# Editing an antibody Fv against Haemophilus pyruvate kinase

A tyrosine on one helix of Haemophilus pyruvate kinase lies where the heavy and light chains of this antibody Fv both reach the target. Around it, acidic and basic side chains mingle with small nonpolar patches.

Target sequence, which may represent only part of the protein: MPKQPELQEKIEAIKEELVLSKDPKVLIKLGELEKDKSKAKKYFGDACDLRSQEGCDKYREINQKQDTNK

Starting Fv sequence: VH: EVQLVQSGAEVKKPGSSVKVSCKASGYTFTDSAISWVRQAPGQGLEWMGVINLEDGETNYAQKFQGRVTITADESTSTAYMELSSLRSEDTAVYYCARHPNDDDARFAYWGQGTLVTVSS VL: NFMLTQPHSVSESPGKTVTISCTRSSGSSFNYFLQWYQQRPGSAPTTVIYEVDQRPSGVPDRFSGSIDSSSNSASLTISGLKTEDEADYYCQSYSHLASITVFGGGTKLTVL

The predicted pose of the binder on its target:
């Protein structure tokens, strides 16, 4: 229990390394595991930029559910 | 009703700076990002940069890097764009534009525009 | 980064159909992050199409969007042209990797 801040720092460092791999499959998995929808969209958008059709489709799916054109 | 109301027109001399304001209402200010887009007379739209209002992070178009600063004041729900070292080619209408919540890829609402004229 | 290329102008008669193209010059992203804005003289832009083919509420269904992924281009199609459609039209795209927005050069639509 007392190491949860250190664990969170390690998790974020690993996520940063995974993003730097620029592997669409990795980015899609990160997006699927991410609870913050804004962060998930970023991962899927990055995957889409890297020519992953699945990344594009998942980005669009989240964006349509969140259309808050207010 | 979502509104973005910008400050009035300005006339500036070359070498000076301008700071345009954009007051937002009708939504939670920190829920979305605000971009600045300009349009020279008779010309197209040109994106300048964005501020994410949740964390204050900014991104600028490379053309304006070093001359533009985008800031915000949460207490007044107002975003600002400051452009320094003005030249005659900076004469343009400057728009603020709100992104939808959690969507950096498109714009939902636009301010009315602010004409900045740079002349000697 | 990339550029978006549009024709400078198009014209067509009322009641007819016009298509405005938007071609991405290069890059790795798909055109799913592609929007179309209408700008009438003296006014701020307004969205007519977002995410390639989606219409915001209030935009008439005679406005439609499409993409040709093999040519990395998109099209705005306006059927049943009305004189009120006379405006400038801009495509816009976004790079998530670079966190940048790019506009096309704009197309002036004249309804003769």
């Amino acid at each position: 229990m007392p190491k949860q801040p250190e664990l969170q720092e390690k998790i974020e460092a690993i996520k940063e390394e995974l993003v730097l791999s620029k592997d669409p499959k990795v980015l899609i998995k990160l997006g699927e595991l991410e609870k913050d929808k804004s962060k998930a969209k970023k991962y899927f958008g990055d995957a889409c930029d890297l020519r992953s059709q699945e990344g594009c489709d998942k980005y669009r799916e989240i964006n349509q559910k969140q259309d808050t054109n207010k | 009703e979502v509104q973005l109301v910008q400050s009035g027109a300005e006339v500036k001399k070359p070498g000076s700076s301008v700071k345009v304001s954009c007051k937002a209402s009708g939504y939670t200010f920190t829920d979305s990002a605000i971009s600045w887009v300009r349009q020279a007379p008779g010309q197209g739209l040109e994106w300048m940069g964005v501020i994410n209002l949740e964390d204050g992070e900014t991104n600028y178009a490379q053309k304006f890097q070093g001359r533009v600063t985008i800031t915000a004041d949460e207490s007044t729900s107002t975003a600002y764009m400051e452009l320094s070292s003005l030249r005659s080619e900076d004469t343009a209408v400057y728009y603020c534009a709100r992104h939808p919540n959690d969507d950096d890829a498109r714009f939902a609402y636009w301010g009315q525009g602010t004409l900045v004229t740079v002349s000697s | 980064n990339f550029m978006l290329t549009q024709p400078h102008s198009v014209s067509e008669s009322p009641g007819k159909t016009v298509t405005i193209s938007c071609t991405r010059s290069s890059g790795s992203s798909f055109n799913y992050f592609l929007q179309w804005y209408q700008q009438r003289p003296g006014s701020a832009p307004t969205t007519v199409i977002y995410e390639v083919d989606q219409r915001p509420s209030g935009v008439p269904d005679r406005f439609s969007g499409s993409i040709d992924s093999s040519s990395n281009s998109a099209s705005l199609t306006i059927s049943g042209l009305k004189t009120e459609d006379e405006a400038d039209y801009y495509c816009q795209s976004y790079s998530h990797l670079a966190s940048i927005t790019v506009f096309g050069g704009g197309t002036k639509l004249t309804v003769l």

All structures and binding outcomes here come from computation, and none has been measured. Numbering runs sequentially along each chain and follows no antibody scheme. Binder residues are marked heavy or light, and all others belong to the target. Each variant is built from and compared with the baseline, the best design so far.

## 1. Light E51Q

Light E51, in CDR-L2, forms a salt bridge with target R60 and both touches and hydrogen-bonds to N63. What happens when its carboxylate becomes an amide?

Prediction: The variant scores below the baseline and is set aside. Its placement on the target is uncertain, so no new contacts can be described. Glutamine is about the size of glutamate, which points to the lost charge opposite R60 as the likely cost.

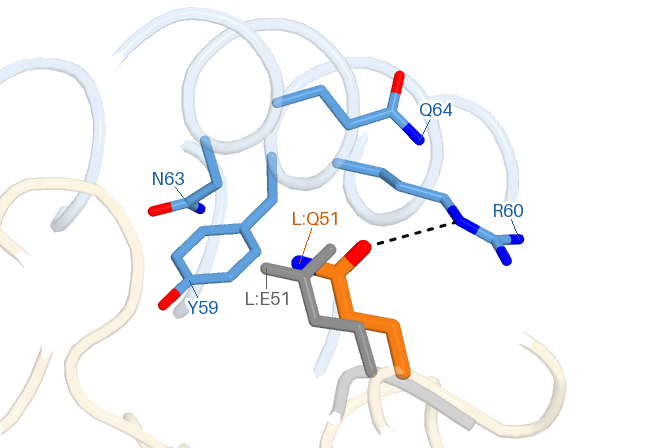
Light E51Q is shown with the old side chain in gray, the new one in orange, and target Y59, R60, N63 and Q64 in blue. The close-ups each come from a single predicted structure, whose polar contacts are dashed; only those that persist from model to model count as bonds in the text.

## 2. Heavy N101Q

Heavy N101, in CDR-H3, only grazes target K41. How does a longer amide fare here?

Prediction: Predicted affinity is about the same, and the baseline stays. The glutamine finds no lasting partner, while heavy Y109 stops resting against target N69. A similar side chain at such a marginal contact probably has little to gain or lose.

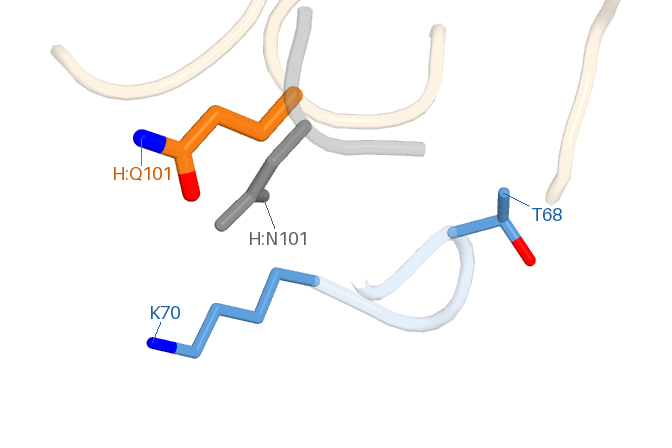
Heavy N101Q is shown with target T68 and K70.

## 3. Light E51L

Light E51 meets target R60 through charge and N63 through hydrogen bonding and packing. What follows from putting a nonpolar leucine there?

Prediction: Predicted affinity decreases, so glutamate stays. Leucine lies against target Y59 and N63 but makes neither polar interaction. Hydrogen bonds from heavy D103 to N63 and from heavy Y109 to the N69 backbone also disappear. Nonpolar contact apparently cannot replace the pairing with R60.

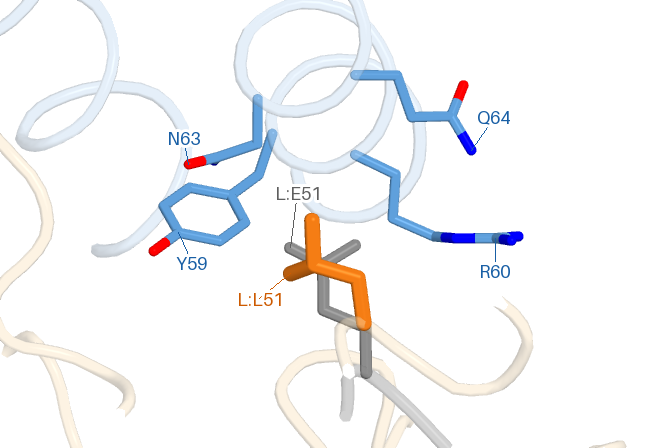
Light E51L appears beside target Y59, R60, N63 and Q64.

## 4. Light L97Y

Light L97, in CDR-L3, nestles against target D46, D49 and L50, and its backbone hydrogen-bonds to D49. How does tyrosine compare?

Prediction: It comes out far behind in the prediction and is dropped. No reliable bound arrangement emerges. Leucine may fit this helical surface in a way that a longer, rigid ring with a polar tip cannot.

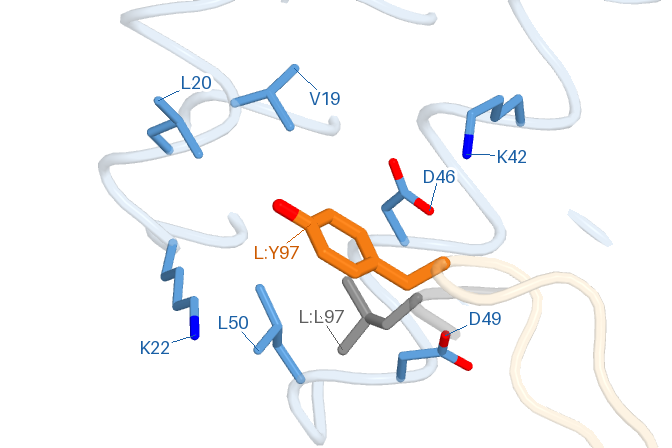
Light L97Y is drawn among target residues including K42, D46, D49 and L50.

## 5. Heavy Y109S, light G27D and light H96E

Heavy Y109 (CDR-H3) rests on target N69 and K70 and hydrogen-bonds to the N69 backbone. Light G27 (CDR-L1) bonds through its backbone to R51. Light H96 (CDR-L3) touches G45 and Y59, hydrogen-bonds to Y59, and makes backbone hydrogen bonds to K42 and D49. What do a serine and two acids do in their places?

Prediction: The variant scores far below the baseline and is not kept. Its contacts cannot be modelled with confidence. Lost ring packing and added negative charge near target D46 and D49 are plausible causes, but no single edit can be blamed.

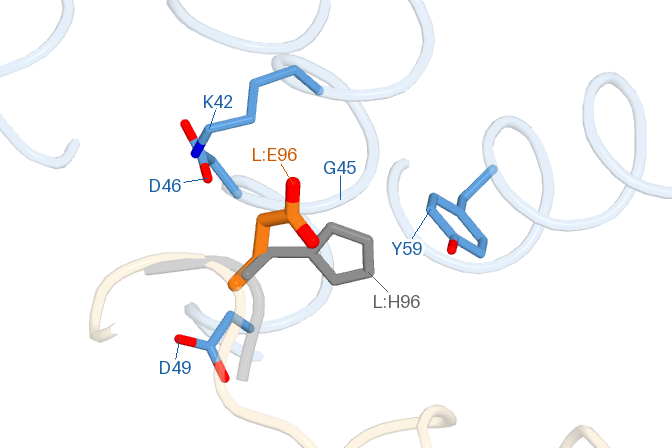
Light H96E is shown with target K42, G45, D46, D49 and Y59.

## 6. Heavy P100N, light E51H and light H96R

Heavy P100, in CDR-H3, has no consistent target contact. Light E51 engages R60 and N63, while light H96 meets K42, G45, D49 and Y59. What is the effect of replacing all three?

Prediction: Predicted affinity decreases sharply, leaving the baseline unchanged. The complex has no dependable modelled structure. Losing the acid opposite R60, crowding G45 with arginine or loosening CDR-H3 could each contribute.

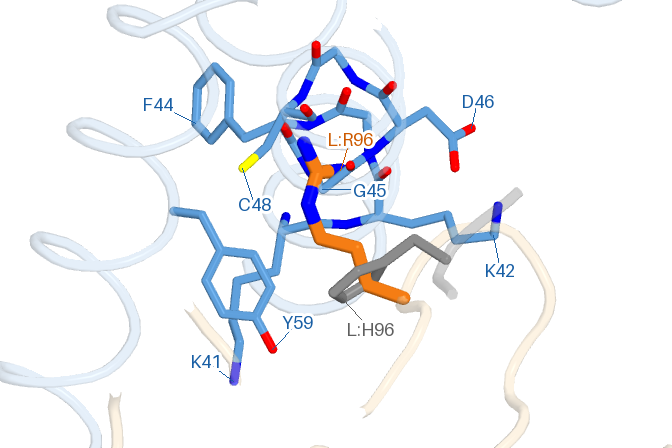
Light H96R, with the variant laid onto the earlier design's pose, is shown near target K42, G45, D46 and Y59.

## 7. Light N31G

Light N31 sits among the aromatic residues of CDR-L1 without a steady target partner of its own. What does removing its side chain do?

Prediction: The variant comes out ahead in the prediction and becomes the baseline. Glycine brushes target C48 and C56. Light H96 now leans on D49 and light L97 gains a backbone hydrogen bond to D46, although heavy Y109 loses its bond to the N69 backbone. Glycine's small size and backbone freedom may let the light-chain loops settle closer.

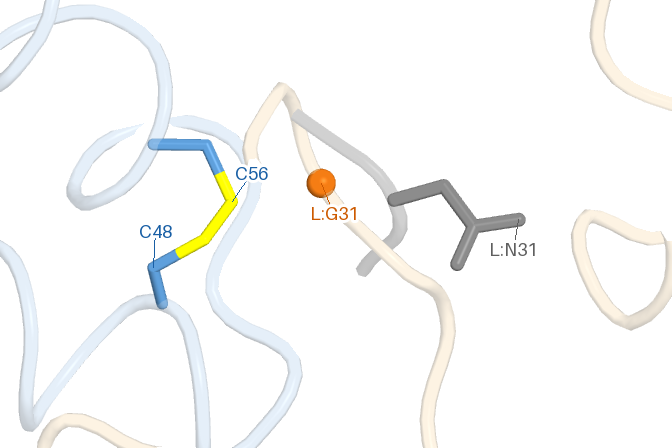
Light N31G appears with target C48 and C56.

## 8. Light F33W

Light F33, in CDR-L1, lies against target C48 and Y59. How does a larger aromatic ring fare?

Prediction: It scores far below the baseline, and phenylalanine is retained. Tryptophan touches Y59 and R60 but leaves C48, and heavy D103 loses its hydrogen bond to Y59. The indole seems too bulky for the original space and may disturb the arrangement around the target tyrosine.

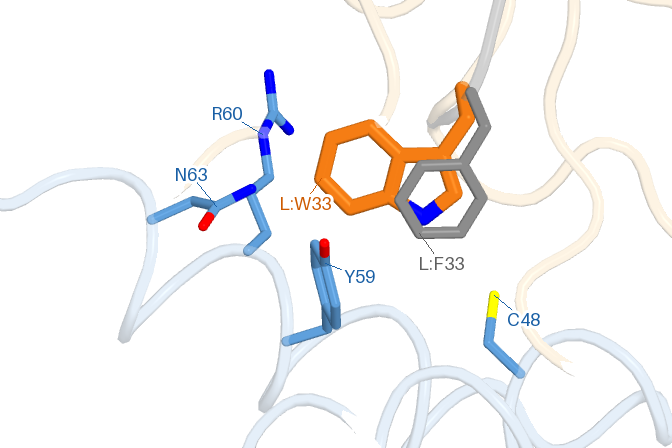
Light F33W is drawn with target C48, Y59, R60 and N63.

## 9. Heavy A105T

Heavy A105, in CDR-H3, makes only glancing contact with target Y59. What changes with a branched side chain bearing a hydroxyl?

Prediction: Predicted affinity increases, and the edit is carried forward. Threonine still only skims Y59, and heavy D102 loses its hydrogen bond to S38. The contacts do not explain the gain.

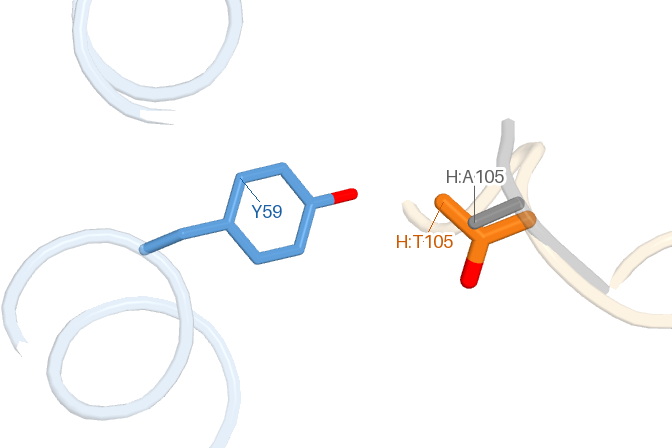
Heavy A105T is shown beside target Y59.

## 10. Heavy D102N, light S95R and light L97H

Heavy D102 (CDR-H3) touches target Q66 and makes a backbone hydrogen bond to K41. Light S95 (CDR-L3) grazes D49. Light L97 covers D46, D49 and L50, with backbone hydrogen bonds to both aspartates. How does this less acidic combination compare?

Prediction: It falls far behind in the prediction and is discarded. Heavy N102 adds hydrogen bonds with N63 and Q66, while light R95 scarcely reaches D49. Light H97 hydrogen-bonds to D46 and keeps the backbone bond to D49, but the leucine's packing is gone. Target K42 trades its bond with light H96 for a salt bridge with heavy E57. The lost packing may outweigh the new polar contacts, though the edits cannot be separated.

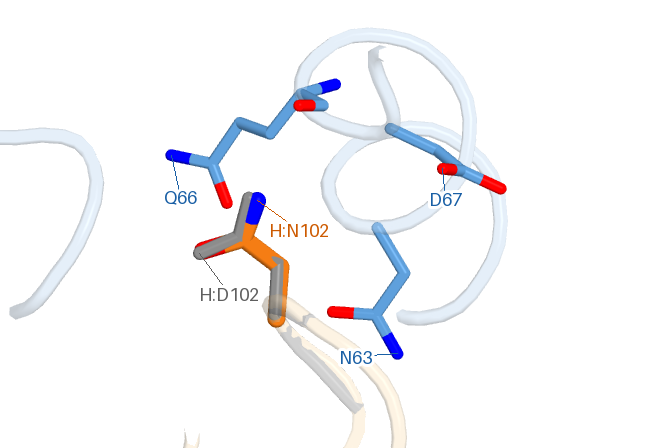
Heavy D102N, with the old binder laid onto the new pose, appears with target N63, Q66 and D67.

## 11. Light Y32L

Light Y32, in CDR-L1, rests against target C56 and R60 and hydrogen-bonds to D57. What happens with leucine in its place?

Prediction: There is a large decrease in predicted affinity, so tyrosine stays. Leucine contacts Y59 and R60, giving up C56 and D57. Light E51 and light D53 gain polar contacts, but heavy D103 loses its bond to N63 and light H96 its packing against D49. Leucine probably lacks the reach and the hydroxyl that this patch favors.

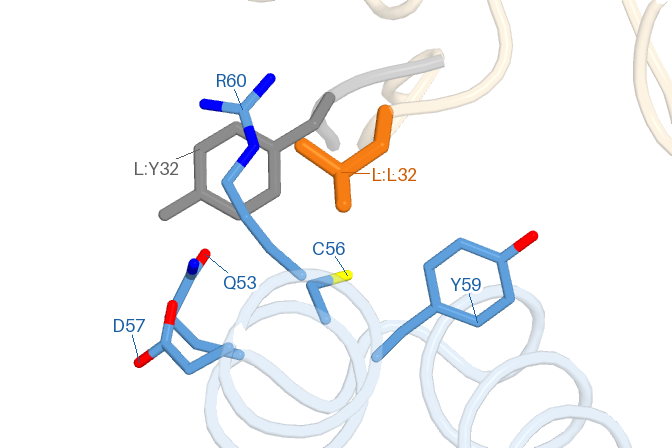
Light Y32L is shown with target Q53, C56, D57, Y59 and R60.

## 12. Light L97N

Light L97 sits against target D46, D49 and L50, its backbone bonded to the aspartates. How does a polar side chain of similar size do?

Prediction: The variant scores far below the baseline and is dropped. Its position on the target is unresolved. Together with the tyrosine result, this suggests that the site needs both leucine's shape and its nonpolar character, despite the nearby acids.

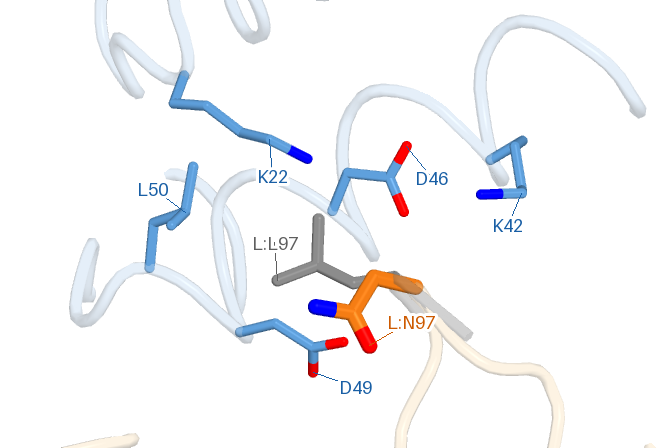
Light L97N is drawn with target K22, K42, D46, D49 and L50.

## 13. Light E51V

In the present baseline, light E51 meets the target through its salt bridge with R60. What does a short, branched valine do here?

Prediction: Valine comes out behind in the prediction and is not adopted. It makes no persistent target contact, although heavy N101 now touches K70. As with glutamine and leucine, the missing negative charge is the simplest explanation.

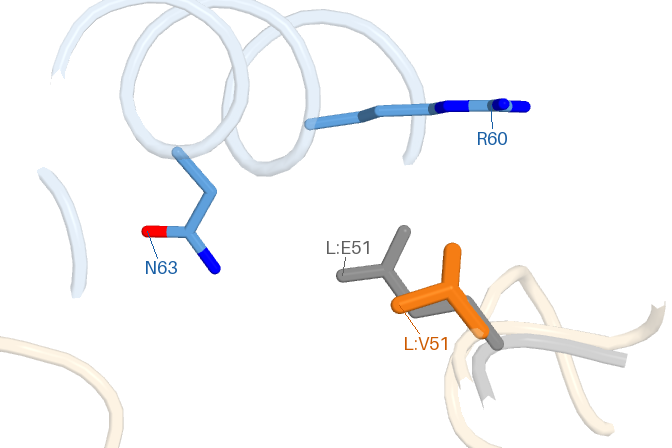
Light E51V appears beside target R60 and N63.

## 14. Light Y32P

Light Y32 spans target C56 and R60 and hydrogen-bonds to D57. How does proline, which restricts the loop backbone, compare?

Prediction: Predicted affinity decreases, and the baseline stands. Proline touches C56, Y59 and R60 but makes no bond to D57. Light E51 and light D53 again gain polar contacts, while heavy D103, light H96 and light L97 each lose an interaction. The absence of the aromatic ring and its hydroxyl is again a likely cost.

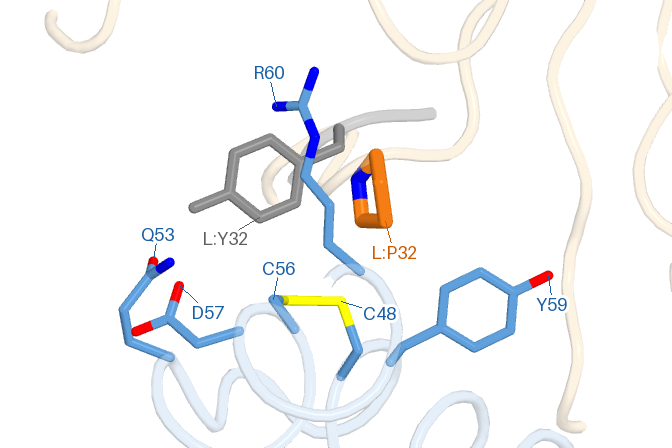
Light Y32P is shown among target residues including C56, D57, Y59 and R60.

## 15. Heavy D104P, light S28G and light S95K

Heavy D104 (CDR-H3) has no regular target partner. Light S28 (CDR-L1) lightly brushes D49 and R51, and light S95 just reaches D49. What results from introducing proline, glycine and lysine together?

Prediction: The variant scores above the baseline, and all three edits are kept. The new residues make only faint contact: heavy P104 with Y59, light G28 with R51, and light K95 with D49. Heavy D102, however, gains a salt bridge with K41, plus packing and a hydrogen bond with S38. A change in loop shape or overall charge may be responsible, but no edit can be credited alone.

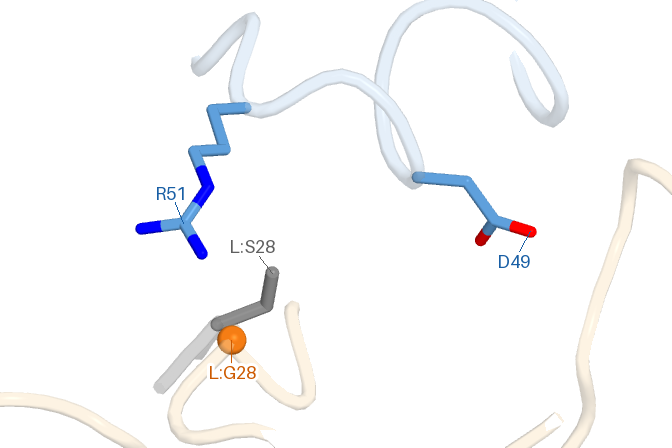
Light S28G is drawn with target D49 and R51.

## 16. Light Y32I

Light Y32 now lies against target C56, D57 and R60, still hydrogen-bonded to D57. What is the effect of isoleucine?

Prediction: The variant comes out behind in the prediction and is set aside. Isoleucine touches C56, Y59 and R60 but loses D57. Heavy D103, light F33 and light E51 gain contacts, whereas heavy D102 loses its K41 salt bridge and Q66 packing, and heavy T105 no longer rests on Y59. Leucine, proline and isoleucine all give up D57, which suggests that tyrosine's reach matters, though the contacts do not clearly explain why leucine's loss is especially large.

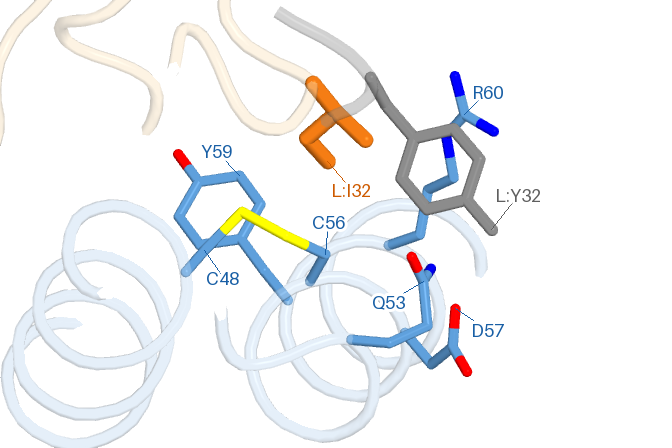
Light Y32I appears among target residues including C56, D57, Y59 and R60.

## The resulting design

The best design overall is variant 15, which carries light S28G, N31G and S95K with heavy D104P and A105T. Its predicted affinity is far above that of the start, and its interface is modelled with confidence.

Final sequence: VH: EVQLVQSGAEVKKPGSSVKVSCKASGYTFTDSAISWVRQAPGQGLEWMGVINLEDGETNYAQKFQGRVTITADESTSTAYMELSSLRSEDTAVYYCARHPNDDPTRFAYWGQGTLVTVSS VL: NFMLTQPHSVSESPGKTVTISCTRSSGGSFGYFLQWYQQRPGSAPTTVIYEVDQRPSGVPDRFSGSIDSSSNSASLTISGLKTEDEADYYCQSYKHLASITVFGGGTKLTVL

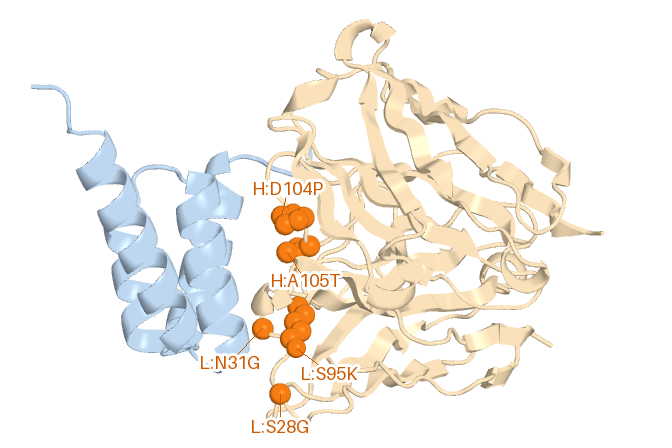
The whole final complex is shown with the target in pale blue, the binder in pale orange, and side chains that differ from the start as orange spheres.

## What this target wants from a binder

The predictions favor a closely fitted light chain. Phenylalanine at light 33 and histidine at light 96 meet target Y59, with the histidine also covering G45 and D49. Light 32 favors tyrosine, which lies along C56 and R60 while hydrogen-bonding to D57. Light 97 favors a nonpolar leucine against D46, D49 and L50, and light 51 a negative charge opposite R60.

CDR-H3 supplies mostly polar contacts in the final model: heavy D102 with S38, K41 and Q66, heavy D103 with N63, heavy R106 with N69, and heavy R98 with the K70 backbone. None of these positions is edited alone, so their side-chain needs are less certain.

The predicted gains come from positions that had little or no target contact, including glycine at light 31 and threonine at heavy 105, which ends up against Y59. The predictions favor adjusting such neighbors, and they disfavor neutralizing light 51, enlarging light 33 to tryptophan, making light 32 aliphatic, or placing a polar or aromatic side chain at light 97.